# Fitting a nanobody to a HicB-like antitoxin domain

How does a binder cover a surface that is oily in some places and charged in others? This site on a HicB-like antitoxin domain-containing protein includes a helix that mixes leucine and tyrosine with glutamates, a strand with polar backbone groups, and neighbouring loops. Burying nonpolar surface is generally favorable, but polar groups that lose their water need new partners.

Target sequence: MSTFTAVLHKEDDTYVAECPEVGTVSQGKTIEEAVSNLKEATELYLEEFPLTKKKRAILTTFEVSSVATS

Starting nanobody: QVQLQESGGGTVQPGGSLKLSCSAAPEGTTIYQPMGWFRQAPGQEREFVAGIQWWNGDTYYADSVKGRFTISRDNAMNAVYLQMNSVKAEDTAVYYCAAIASYYSDSSYKPRLYWGQGTQVTVSS

A model of the two together, with the target as the first chain:
């Protein structure tokens, strides 16, 4: 069992999900659909394309200086 | 639906060079999916040749072609290329382009593996 990372954002009325470890991308009308499609895309990739190296995903946050009116 | 179209195949002498191209249709949508090249010689199973990660441009190669073949991409053309240098008789095969893609106009967005029709490369002495 291997755990992979999904990073999501919303574009208009769809969710876009990305897997940084392997570089796969998917979409869906819900978060659940987007993640399910990302899983399928990632499984297809791992099955058909030899993975030379799975990249480690490290998620972090940082603050930027706010601008008073922007 | 996604259609992959290869071009650039032909006959080349050992030690020569050849450049293959693959483009994906429909155009005008972002396809952020791995693309790659595979090949199949008569009586052999299809084998991986080279791949490129779309999001960062990282490339990877089968050991049999490392140092001789280079995969690259053109983001504006939604295309991928295979530069074959120092070719050997063992490189004779039908070369296939492959990609994992989904149709952004497809309400399901389910990803699928797509293959091109293939282009013949013949290395003859």
């Amino acid at each position: 069992m291997s755990t992979f990372t999904a990073v999501l954002h919303k574009e208009d009325d769809t969710y876009v999900a990305e897997c940084p470890e392997v570089g796969t991308v998917s979409q869906g009308k819900t978060i659940e659909e987007a993640v399910s499609n990302l899983k399928e895309a990632t499984e297809l990739y791992l099955e058909e394309f030899p993975l030379t190296k799975k990249k480690r995903a490290i998620l972090t946050t940082f603050e930027v200086s706010s601008v008073a009116t922007s | 639906q996604v259609q992959l179209q290869e071009s650039g195949g032909g006959t080349v002498q050992p030690g020569g060079s050849l450049k293959l191209s693959c483009s994906a249709a429909p155009e005008g949508t972002t396809i952020y999916q791995p693309m790659g090249w595979f090949r199949q010689a008569p009586g052999q199973e299809r084998e991986f040749v080279a791949g490129i990660q779309w999001w960062n441009g990282d490339t990877y190669y089968a050991d049999s072609v490392k140092g001789r073949f280079t995969i690259s991409r053109d983001n504006a053309m939604n295309a991928v290329y295979l530069q074959m240098n120092s070719v050997k008789a063992e490189d004779t095969a039908v070369y296939y382009c492959a990609a994992i893609a989904s149709y952004y106009s497809d309400s399901s967005y389910k990803p699928r593996l797509y293959w091109g029709q293939g282009t013949q490369v013949t290395v003859s002495s």

All structures and binding effects here are predicted by computer, and none is measured in a laboratory. Numbering runs sequentially along each chain, with no antibody scheme, and residues belong to the nanobody unless marked as the target's. Each mutant is made from, and compared with, the best design so far, called the template.

## 1. A98->L + I100->T

What does A98->L + I100->T do in CDR3?

It brings a large predicted loss. I100 rests against target A41, L44, Y45 and F49, while A98 only grazes that phenylalanine. The mutant cannot be placed reliably, but threonine's polarity or leucine's bulk could disturb this nonpolar patch.

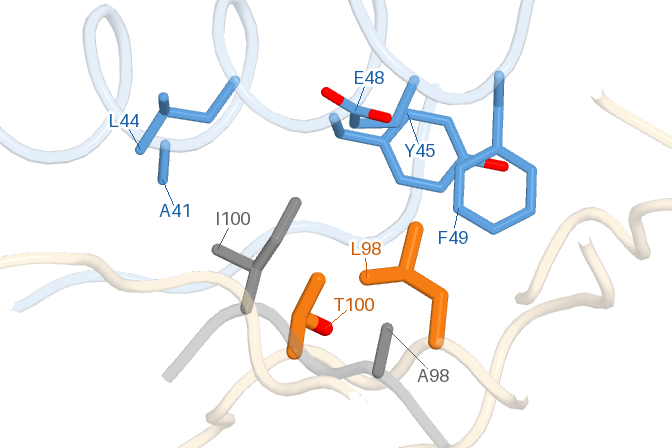
I100->T + A98->L, with old side chains in gray, new ones in orange, and target residues including L44, Y45 and F49 in blue. Here and below, any dashes link polar atoms that lie close in one sampled model; the discussion ignores those that don't recur across predictions.

## 2. D58->M + Y60->K + L113->A

How does D58->M + Y60->K + L113->A fare?

It is far inferior by the score. In the template, D58 forms a salt bridge with target K55, Y60 hydrogen-bonds to target Y45, and L113 leans on target E48. The new pose is uncertain, though removing an acid and adding a lysine near the target's lysine could turn attraction into repulsion.

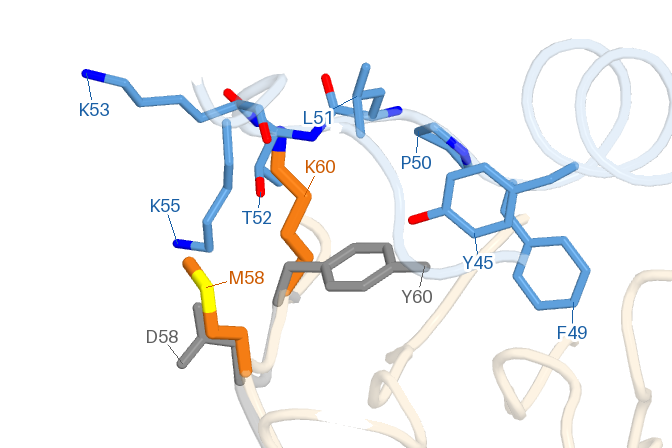
Y60->K + D58->M, laid onto the template's pose near target Y45, T52 and K55.

## 3. P111->A + R112->Q

What follows from P111->A + R112->Q?

The pair is expected to hurt. P111 lies against target N37, E40 and A41, whereas R112 just brushes target L44. With no dependable model of the mutant complex, the cause stays open.

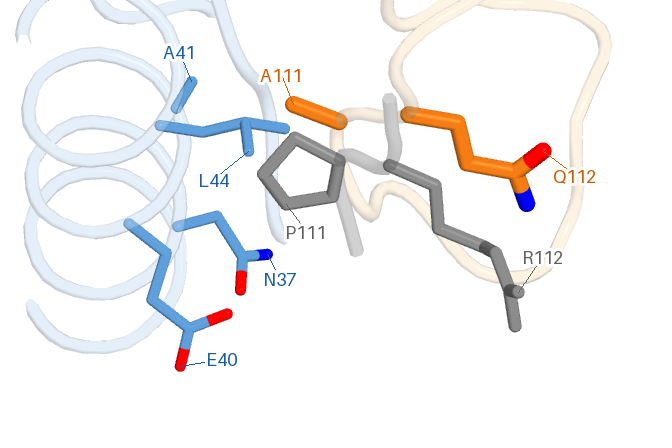
P111->A + R112->Q beside target N37, E40, A41 and L44.

## 4. Y60->R + Y109->A

What if two tyrosines change, in Y60->R + Y109->A?

The predicted loss is large. Y60 meets target Y45 and T52, and Y109 covers target T14, Q27, G28 and K29. No clear pose emerges, but neither replacement offers a flat ring, so two separate patches may suffer.

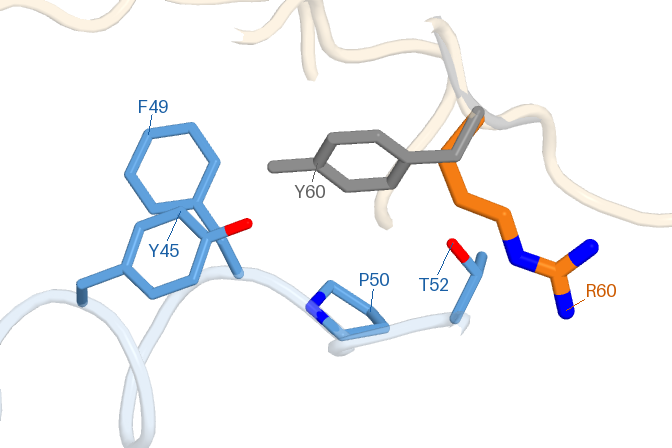
Y60->R, superimposed on the template's pose near target Y45, F49, P50 and T52.

## 5. Y32->P + A98->V + S108->I

How does Y32->P + A98->V + S108->I compare?

By the score, it is inferior. Y32 touches target V25, A98 sits at the edge of target F49, and the S108 backbone hydrogen-bonds to target N37. Proline might distort CDR1, or the larger side chains might crowd CDR3; the mutant's placement is too doubtful to tell.

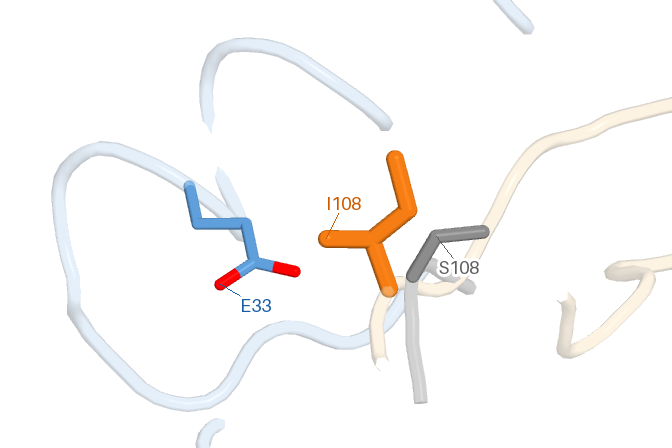
S108->I with target E33.

## 6. Y32->F + K110->H + P111->R

What is the effect of Y32->F + K110->H + P111->R?

It is expected to hurt badly. Phenylalanine keeps the ring that meets target V25, but mostly neutral histidine is a poor substitute in K110's salt bridge with target E40. Arginine may also be too long for P111's place against the target helix. Both ideas lack a trustworthy pose to confirm them.

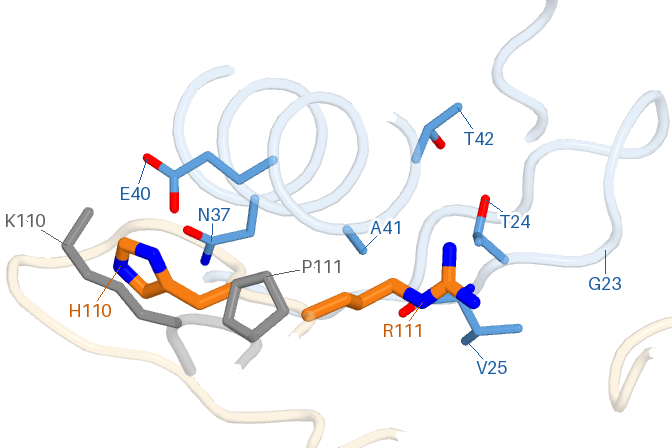
P111->R + K110->H, laid onto the template's pose near target N37, E40 and A41.

## 7. W55->N + I100->V

What comes of W55->N + I100->V?

The prediction is essentially unchanged, so the starting design remains the template. Position 55 in CDR2 trades contact with target G23 for a hydrogen bond to the backbone of target P20. V100 keeps target A41, L44 and Y45 but loses F49, while W115 reaches target E48. These changes may offset one another.

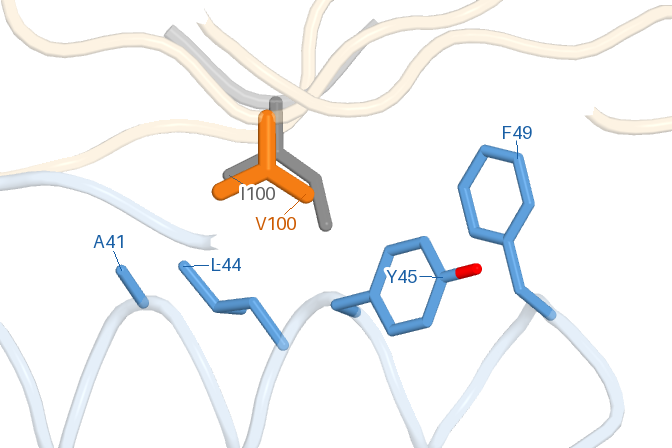
I100->V among target A41, L44, Y45 and F49.

## 8. M35->L + W55->N

And what of M35->L + W55->N?

This pair is expected to help and becomes the template. L35 contacts target Y45 and F49, where methionine only skimmed the latter. N55 bonds to the backbone of target P20 while still touching target G23. Q53 gains contacts with target E21 and L51, and Y60 with target F49, although P34 loses target T24 and Y45. Fuller coverage around the target's aromatic rings may contribute, but neither mutation is tested alone.

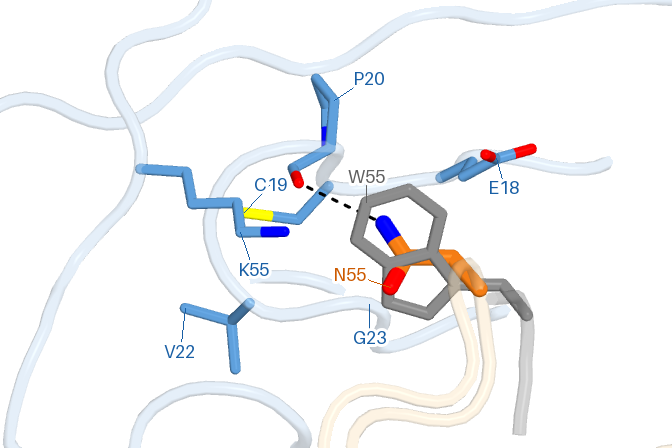
W55->N near target E18, P20, V22 and G23.

## 9. Y109->W + L113->A

How does the new template respond to Y109->W + L113->A?

The result is a predicted loss. Y109 lies across target T14 and Q27 to K29, with a backbone hydrogen bond to target N37, and L113 meets target E48. Either the larger ring or the shortened side chain could be responsible, as the binding geometry is unresolved.

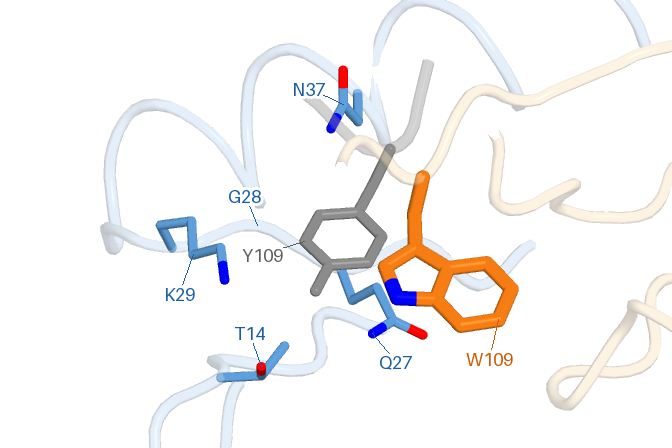
Y109->W beside target T14, Q27, K29 and N37.

## 10. D58->Y + I100->V + L113->N

Where does D58->Y + I100->V + L113->N stand?

It is inferior by the score. Y58 cannot keep the salt bridge to target K55, and N113 scarcely reaches target L44 and E48. V100 still meets the helix, but L35 loses target Y45 and F49. New contacts, including a hydrogen bond from N55 to target E18, apparently fail to compensate.

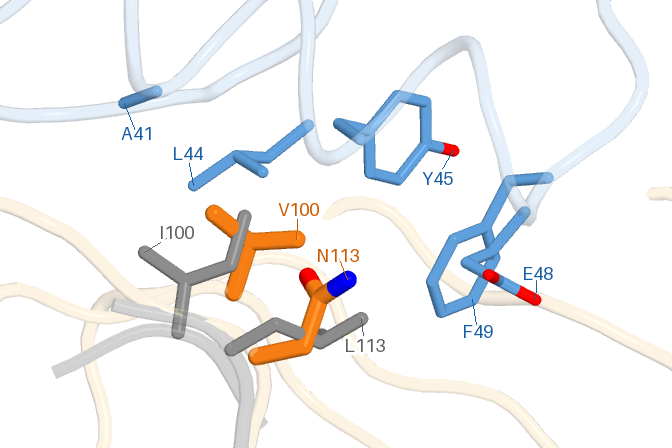
I100->V + L113->N facing target L44, Y45, E48 and F49.

## 11. P34->V + L35->M + P111->A

What happens with P34->V + L35->M + P111->A?

A predicted gain makes this the template. P34 had no steady contact, but V34 takes over target Y45 and F49 as the restored M35 recedes. A111 keeps only target A41 of proline's partners. The pose shifts, bringing I100 onto target F49 and moving Q53 from target E21 and L51 toward Y45. Valine may fit the aromatic pair better, though the three mutations cannot be separated.

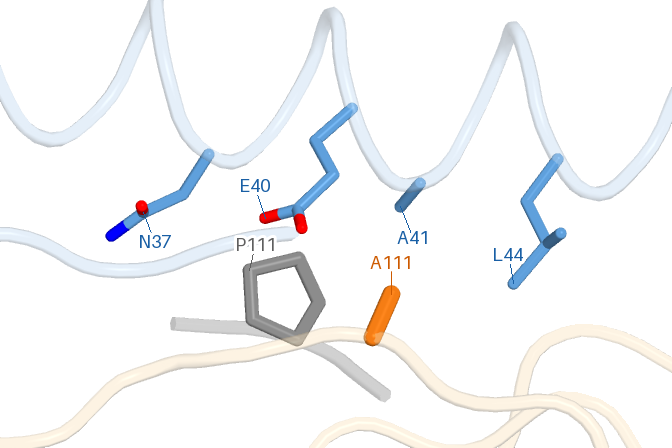
P111->A against target N37, E40, A41 and L44.

## 12. D58->N + Y60->N

What do two asparagines do, in D58->N + Y60->N?

They are expected to hurt. Neutral N58 loses the salt bridge with target K55. N60 hydrogen-bonds to target T52 and the backbone of target P50, but gives up tyrosine's contact with target L51. The new bonds may be worth less than the charge pair and ring they replace.

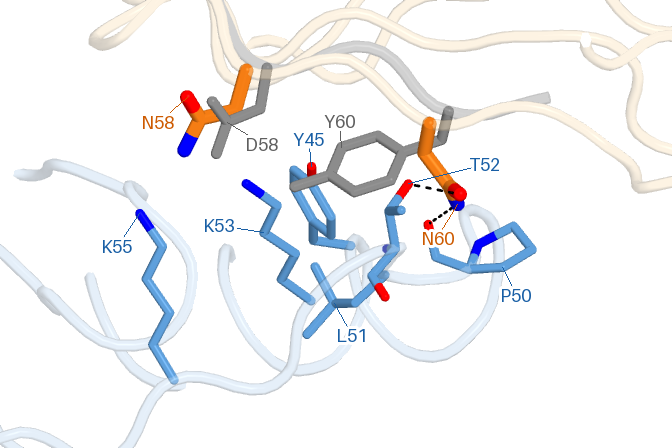
Y60->N + D58->N near target P50, L51, T52 and K55.

## 13. I31->F + A98->R + I100->T

How does I31->F + A98->R + I100->T turn out?

The score marks it as far inferior. I31 lies at the fringe of target V25 and Q27, while A98 borders the patch of target L44, Y45 and F49 that I100 covers. The mutant has no convincing pose, but burying a charge and a hydroxyl in that patch would probably be costly.

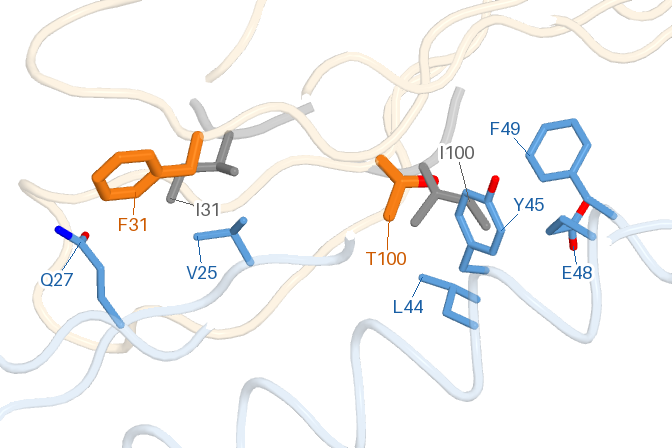
I100->T + I31->F with target V25, Q27, L44, Y45 and F49.

## 14. V34->I + I100->L

What about the conservative pair V34->I + I100->L?

It gives a predicted loss. Both positions keep their partners, target Y45 and F49 for I34 and those plus target L44 for L100. L113 even gains target F49, so the contacts do not explain the result.

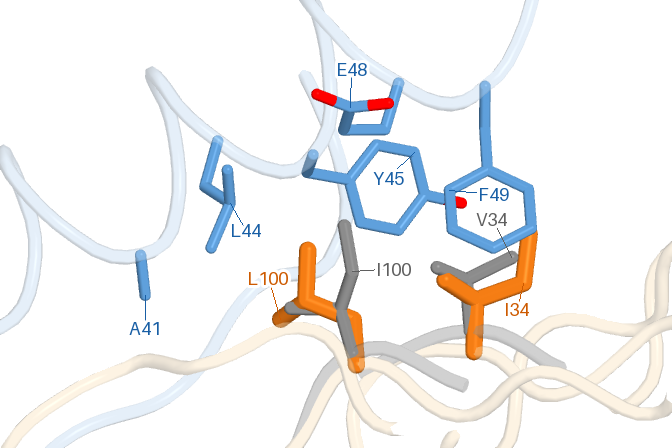
I100->L + V34->I around target L44, Y45 and F49.

## 15. Q53->T + Y109->W

What does Q53->T + Y109->W bring?

It is superior by the score and becomes the template. T53 exchanges glutamine's hydrogen bonds to the backbone of target V22 and G23 for one to target Y45. W109 keeps target N37 and adds Q27. Elsewhere, A98 settles against target F49, and N55 gains target V25 while losing its bond to target G23. Tryptophan's broader ring may be useful, but it also appears in inferior mutant 9, so the template or accompanying mutation seems to matter.

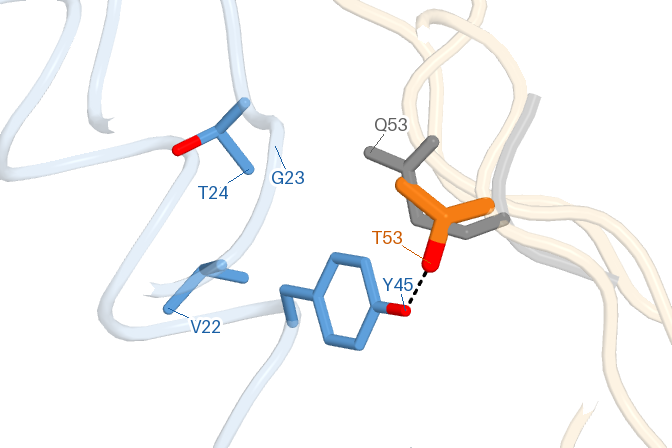
Q53->T beside target V22, G23, T24 and Y45.

## 16. T53->A + L113->P

How does T53->A + L113->P fare?

A loss is predicted. Alanine has no hydroxyl to bond with target Y45, and P113 touches target L44 instead of E48. A98 also slips off target F49. New hydrogen bonds from N55 to target G23 and from the A111 backbone to target E40 seem insufficient to make up the difference.

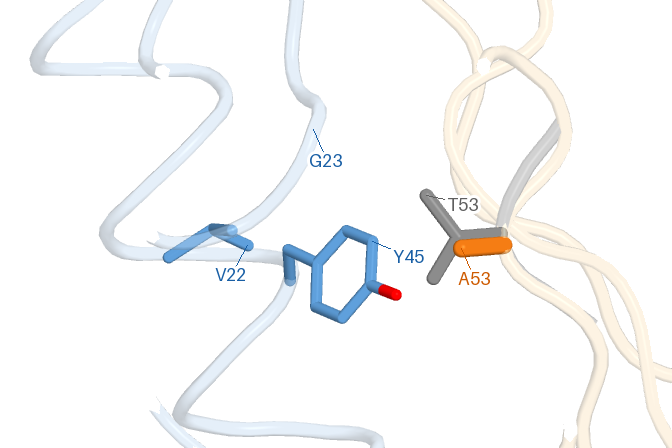
T53->A near target V22, G23 and Y45.

## 17. Q33->L + W109->D + A111->N

What results from Q33->L + W109->D + A111->N?

The combination is expected to hurt greatly. Q33 hydrogen-bonds to the backbone of target V25, which a leucine side chain cannot do. Aspartate removes the ring lying over target Q27 and N37, and asparagine adds polar bulk beside target E40 and A41. Any of these could matter, and the model cannot settle on a pose.

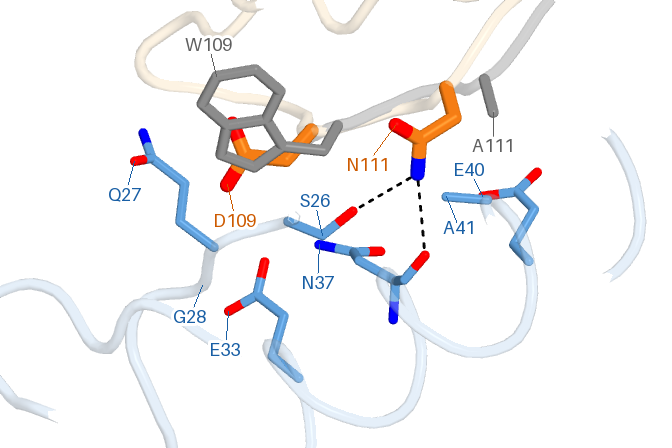
A111->N + W109->D with target Q27, N37, E40 and A41.

## 18. T53->Q + I100->A

How does T53->Q + I100->A compare?

It shows a large predicted loss. Q53 hydrogen-bonds to target Y45 and the backbone of target V22. A100 hardly reaches target F49, whereas isoleucine spanned target L44, Y45, E48 and F49. A98 also loses target F49, and Y60 loses target L51. Since earlier templates carry Q53, the shortened side chain at 100 is the likelier cause, though it is not isolated.

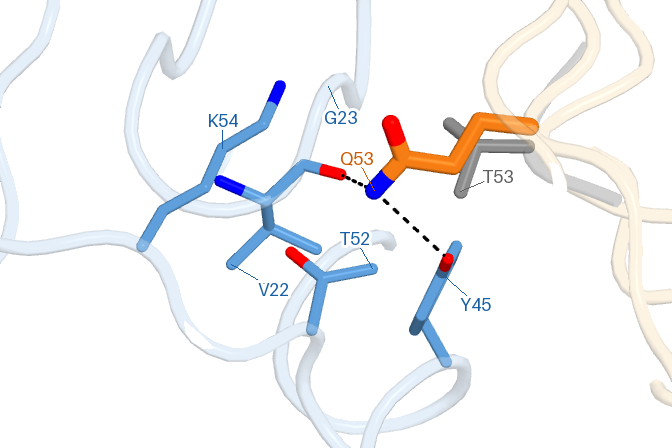
T53->Q beside target V22, G23 and Y45.

## Which design comes out ahead?

Mutant 15 is the best overall, far superior to the start by the score, with a confidently predicted interface. It carries P34->V + Q53->T + W55->N + Y109->W + P111->A.

Final nanobody: QVQLQESGGGTVQPGGSLKLSCSAAPEGTTIYQVMGWFRQAPGQEREFVAGITWNNGDTYYADSVKGRFTISRDNAMNAVYLQMNSVKAEDTAVYYCAAIASYYSDSSWKARLYWGQGTQVTVSS

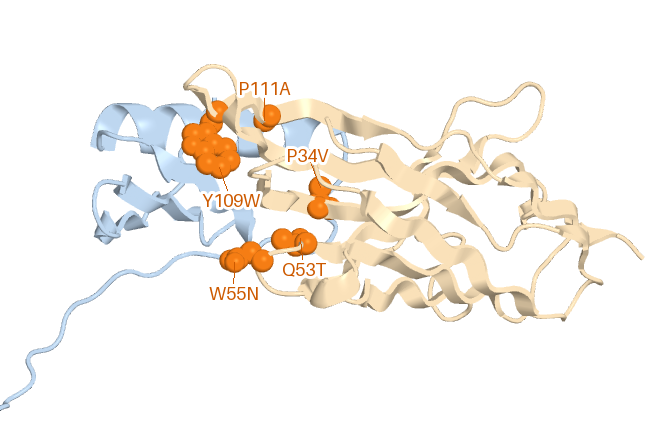
The final complex, with the target in pale blue, the nanobody in pale orange and side chains that differ from the start as orange spheres.

## What does this target want from a binder?

The predictions favor a closely fitted nonpolar center over target Y45 and F49. V34 and I100 cover both rings, while A98 and framework residues F38 and F48 surround the phenylalanine. Shape seems to count too, since even V34->I + I100->L is a predicted loss.

Around that center, they favor polar groups with specific partners: Q33 for the backbone of target V25, the T53 hydroxyl for target Y45, and an acid at 58 for target K55. The preferred rim has a compact N55 by target V25, aromatic Y60 on target L51, aromatic W109 on target Q27 and N37, a small A111 against the helix, and L113 along target E48.

Because every mutant combines mutations, advice on single positions remains an inference. Still, the predictions disfavor every mutant that enlarges A98, puts threonine or alanine at 100, removes the charge at 58 or the ring at 60 or 109, places a larger polar residue at 111, or replaces L113.